User: The target is isochorismatase from Ruminococcus.

Target sequence: MRFLLIIDMQEDYTGENRNRKRFPYDIEPLIDNVNNRIDSYSREHIVYIKNQFFWESPKREKSLSKGMNVVSDQIFTKRNNNSFKNIEFASFLREKNVTELEIIGIDGNYCVKATAIAASKAGYEVFLNENCIGIADTKKFRKSKMKMKRIGVRFL

Starting minibinder: GEAELDRLIRETAADAGFDAKNTRRLRKIYEAYLTDDPDLTAPDVLDDDEEDPDEVMDELQPAFEALKKRAAQ

Reply: All structures and binding outcomes here are a computer model's predictions about the interface, not measurements.

User: What does D36K+D39N do to the binder in the first round?

Reply: Predicted binding is weaker, so the starting sequence remains the working design. Both substitutions lie in a binder loop. D36 forms a salt bridge with target R60, whereas K36, now sharing that arginine's positive charge, finds no lasting partner. N39 still rests against target N19 but loses the hydrogen bonds to it and to target R22. Either substitution could be responsible.

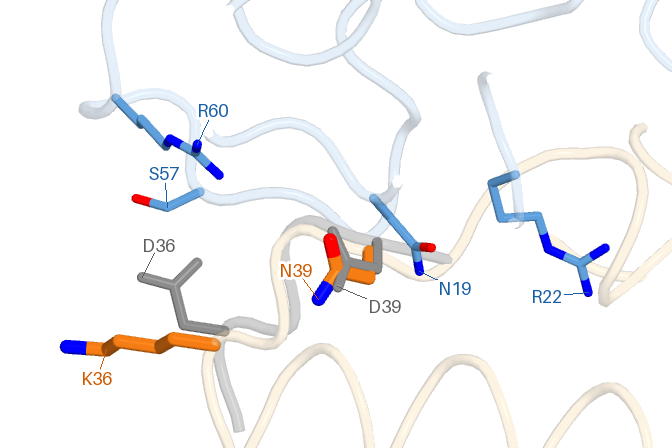
Binder D36K+D39N with target N19, R22, S57 and R60, showing old side chains in gray, new ones in orange and target residues in blue. Here and below, any dashes link polar atoms that lie close in one sampled model; the text counts only contacts that most of the models share.

User: What about I29V+D39G?

Reply: Predicted affinity is essentially unchanged, and the pair is not kept. In the binder's second helix, the smaller V29 reaches target W55 but no longer F54. G39 gives up target N19 while retaining a backbone hydrogen bond to target R22. The D39 side chain seems dispensable here, although new contacts from binder D54 to target N80 and N81 may compensate.

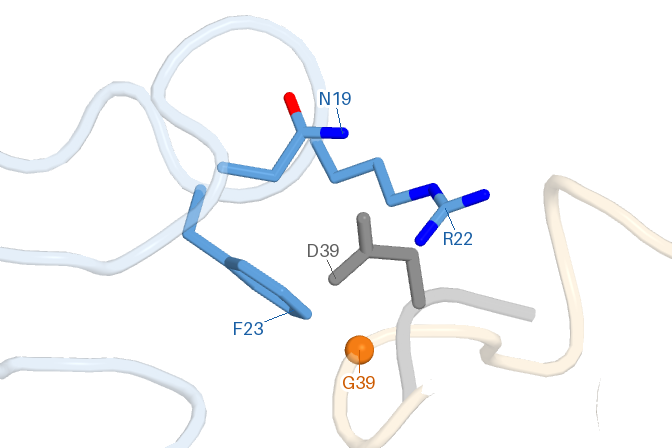
Binder D39G with target N19, R22 and F23.

User: How does A32R+Y33I fare?

Reply: The calculation strongly disfavors it. A32, in the second helix, only grazes target W55, while R32 puts a positive charge near target R22. I33 still meets W55, but binder I29, A42 and V45 lose their packing against target F54, Y110 and W55, respectively. Charge repulsion and removal of the aromatic ring may both contribute.

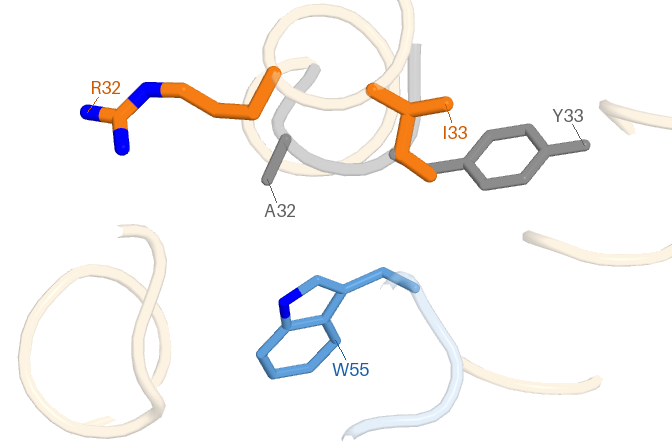
Binder A32R+Y33I with target W55.

User: And D36W alone?

Reply: This is expected to be a weaker binder. The salt bridge to target R60 disappears, and tryptophan makes no stable contact in its place. Since the substitution stands alone, it suggests that an acid suits this loop position better than aromatic bulk.

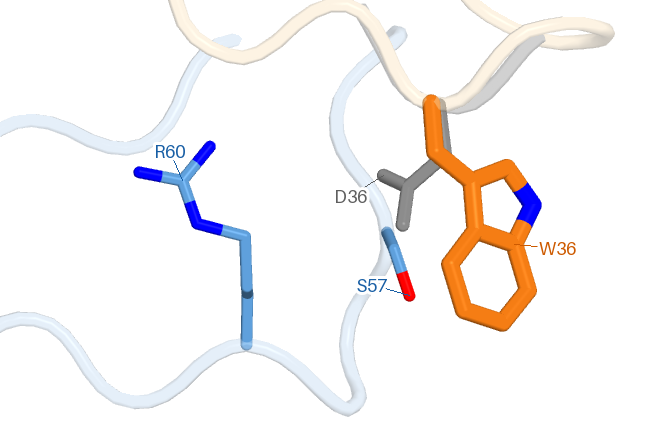
Binder D36W with target S57 and R60.

User: What happens with P53H?

Reply: Predicted binding stays about level, so P53 remains. This proline in the third helix only brushes target N81, whereas histidine lies against target Y110. Meanwhile, binder A42 leaves Y110 for target F53, so the gains and losses may simply cancel.

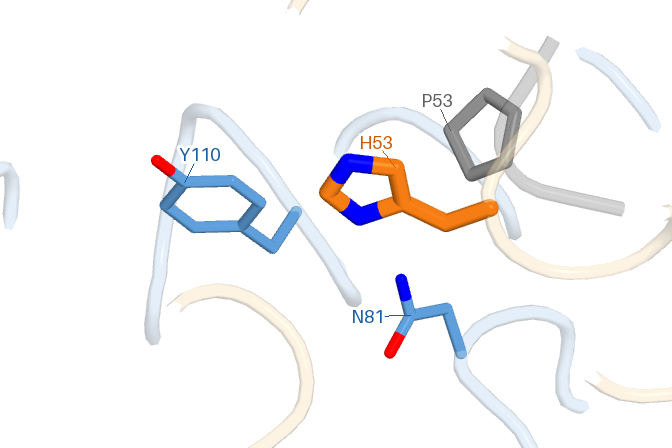
Binder P53H with target N81 and Y110.

User: How about Y33L?

Reply: Predicted affinity decreases. Y33 sits against target W55, but leucine only skims W55 and its neighbors E56 and S57. A flat ring probably fits the tryptophan better than a branched aliphatic side chain does.

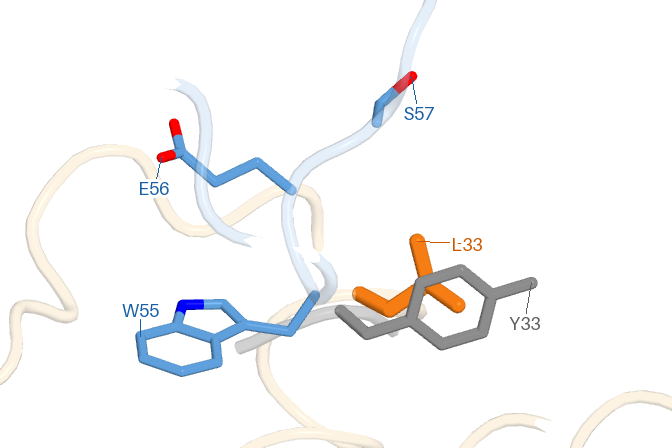
Binder Y33L with target W55, E56 and S57.

User: What does L40F do?

Reply: Predicted binding is stronger, and L40F enters the working design. Both side chains reach from the loop to target W55, but phenylalanine plausibly offers it a broader, aromatic surface. Elsewhere, binder D48 takes over the salt bridge to target K140 from binder D49 and adds a backbone hydrogen bond there, while binder D39 loses its backbone bond to target R22.

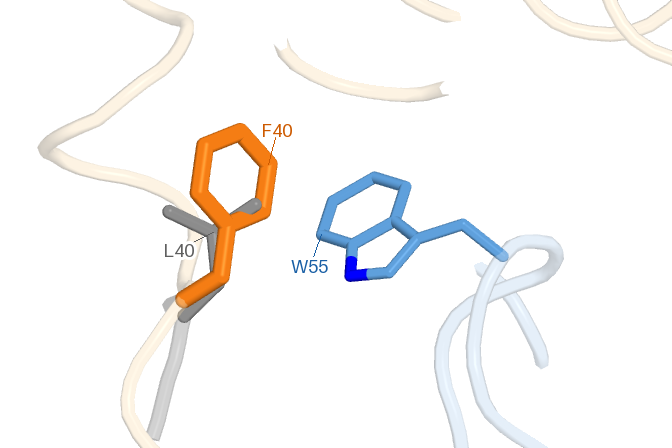
Binder L40F with target W55.

User: What comes of I29V+F40I?

Reply: The pair is disfavored by the calculation relative to the new working design. V29 keeps both target F54 and W55 this time, but I40 makes only glancing contact with target F53 and W55, where F40 nestled against W55. Losing the ring is the likelier cause, though this round does not isolate it.

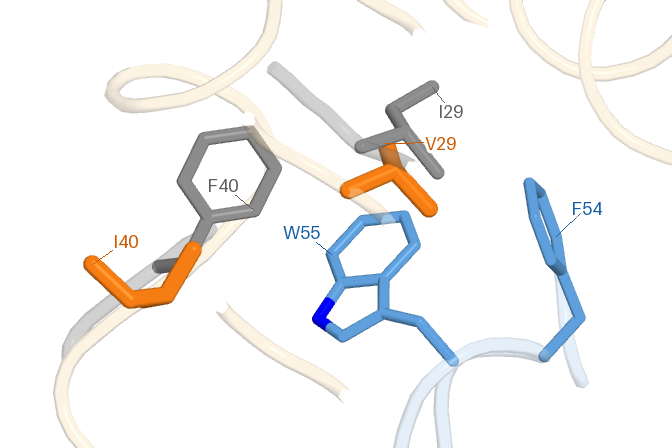
Binder I29V+F40I with target F54 and W55.

User: And F40V+M57I?

Reply: Predicted binding weakens. V40 makes a backbone hydrogen bond to target W55 but lacks the packing of F40. In the third helix, I57 retains the methionine's contacts with target F54 and W55 and adds F53. That addition may not make up for the missing ring, or isoleucine may carry its own cost.

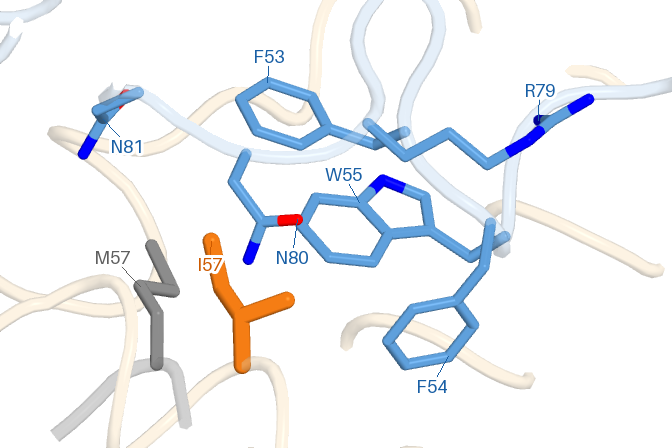
Binder M57I with target F53, F54, W55, R79, N80 and N81.

User: How does D39P+A42F compare?

Reply: A weaker binder is expected. P39 loses the aspartate's hydrogen bond and packing with target N19. Farther along the loop, F42 settles against target F53 and W55 instead of Y110, where alanine sat. Proline may constrain the loop, or phenylalanine may be too bulky for the original arrangement.

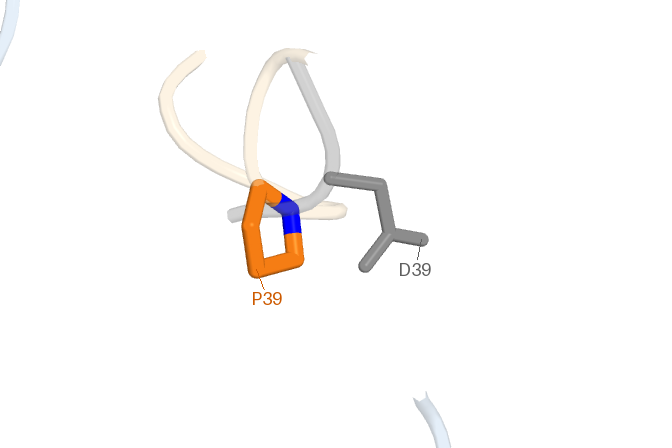
Binder D39P, with the old binder overlaid on the new pose and no target residue close enough to draw.

User: What about D47R+M57T?

Reply: Predicted affinity drops. Loop residue D47 lightly touches target K140, while R47 has no consistent partner, and the neighboring binder D48 loses its salt bridge to K140. T57 keeps target F54 but not W55. Both a positive charge near the lysine and a short, polar side chain beside the aromatic rings are plausible liabilities.

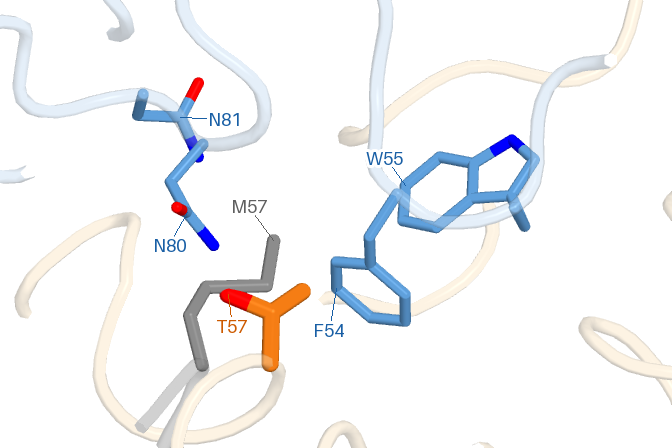
Binder M57T with target F54, W55, N80 and N81.

User: What is the effect of T41D?

Reply: The calculation disfavors it. Either loop residue lies against target F23, so the direct contact does not explain the result. Aspartate may be costly to shield from water beside that nonpolar ring. Binder A42 also shifts from target Y110 to F53, and hydrogen bonds to target K140 and N82 are lost.

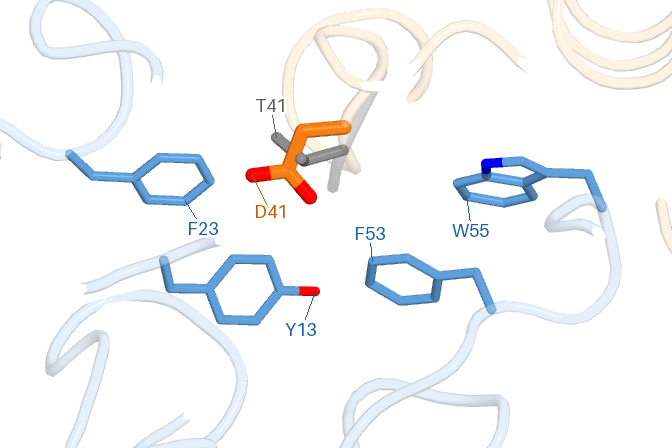
Binder T41D with target Y13, F23, F53 and W55.

User: How does Y33H+A42S fare?

Reply: Predicted affinity increases, and both join L40F in the working design. H33 keeps a ring against target W55 and adds a hydrogen bond to its backbone. S42 preserves the alanine's contact with target Y110 and gains a hydrogen bond to target N81, though binder D48 lets go of target K140. Each substitution adds a polar interaction without giving up its packing, so either or both could account for the gain.

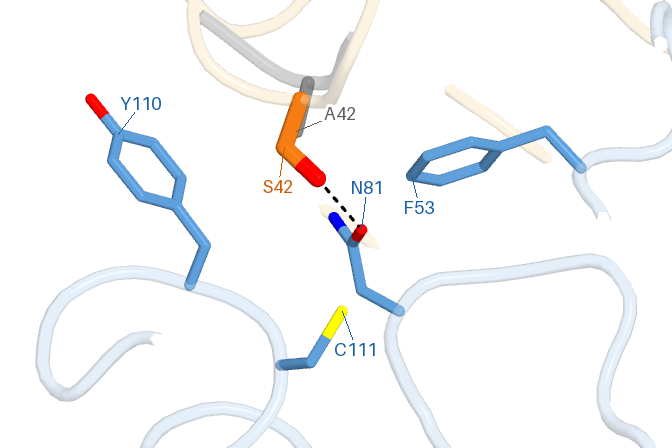
Binder A42S with target F53, N81, Y110 and C111.

User: And I29R+D36F?

Reply: Predicted binding is much weaker. The binder cannot be placed reliably, so its new contacts are unknown. In the working design, I29 touches target F54 and W55, while D36 bonds to target R60 and the backbone of S57. Putting a charge into a hydrophobic contact while removing a salt bridge may undermine both sites.

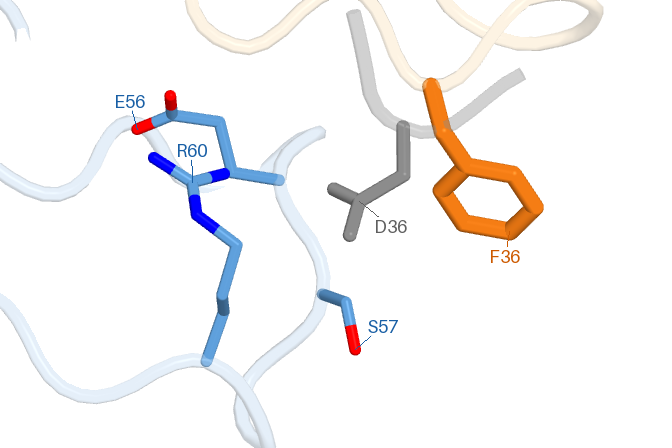
Binder D36F with target E56, S57 and R60.

User: What happens with D36T+D39F?

Reply: This variant is expected to bind more weakly. T36 loses the aspartate's links to target S57 and R60, and F39 rests on target N17 instead of hydrogen bonding to N19. The binder shifts, separating its F40 from target W55 and breaking the bond from its S42 to target N81. The result again fits a need for the acid at binder position 36, although F39 may contribute.

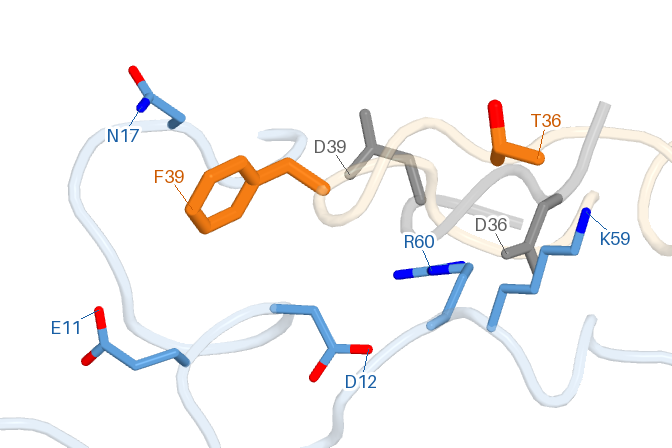
Binder D36T+D39F with target E11, D12, N17, K59 and R60, the old binder overlaid on the new pose.

User: What does A20P+P43A do?

Reply: The calculation favors the pair, and both are carried forward. Position 20, in the second helix, has no persistent target contact as either residue. In the loop, A43 meets target Y110 as proline did. Binder D48 regains its salt bridge to target K140 and binder S42 moves from target Y110 to F53, while binder V45 and L46 lose their packing. Removing the loop proline may allow a better fit, but the contacts give no clear explanation.

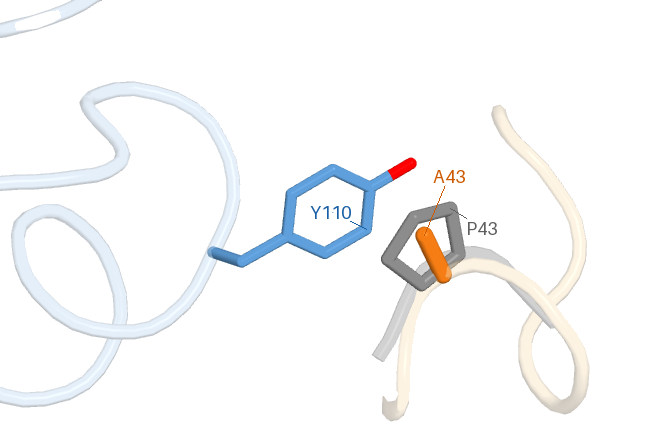
Binder P43A with target Y110.

User: Which design is best overall?

Reply: It carries A20P+Y33H+L40F+A42S+P43A. Its predicted binding is far stronger than that of the starting design, and its interface is modelled with confidence.

Final sequence: GEAELDRLIRETAADAGFDPKNTRRLRKIYEAHLTDDPDFTSADVLDDDEEDPDEVMDELQPAFEALKKRAAQ

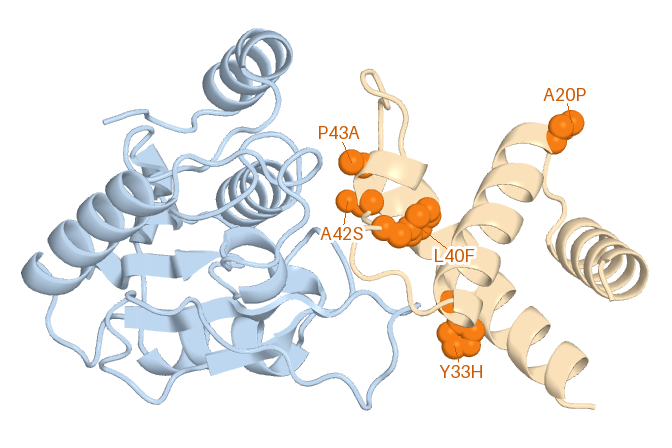
The whole final complex, with the target in pale blue, the binder in pale orange and side chains that differ from the start as orange spheres.

User: What does this target want from a binder?

Reply: The predictions favor covering target F54 and W55 with hydrophobic and ring-shaped side chains, supplied by binder I29, H33, F40, M57 and F64. Phenylalanine at 40 is the only gain isolated by a single substitution. A ring also appears preferable at 33, where histidine can add a hydrogen bond. Small residues at binder positions 42 and 43 seem to suit target F53, N81 and Y110, though they were favored only in pairs.

Around this patch, the predictions favor acids facing the target's basic residues, most clearly binder D36 opposite target R60. Binder D44, D48 and D58 pair with target R22, K140 and K85, respectively, but were never varied. Binder positions 39 and 53 appear to tolerate some change.

The calculation argues against replacing binder D36, exchanging the rings at 33 or 40 for aliphatic side chains, or putting aspartate at 41. On the less certain evidence of paired substitutions, it also disfavors arginine at 29, 32 or 47 and threonine at 57.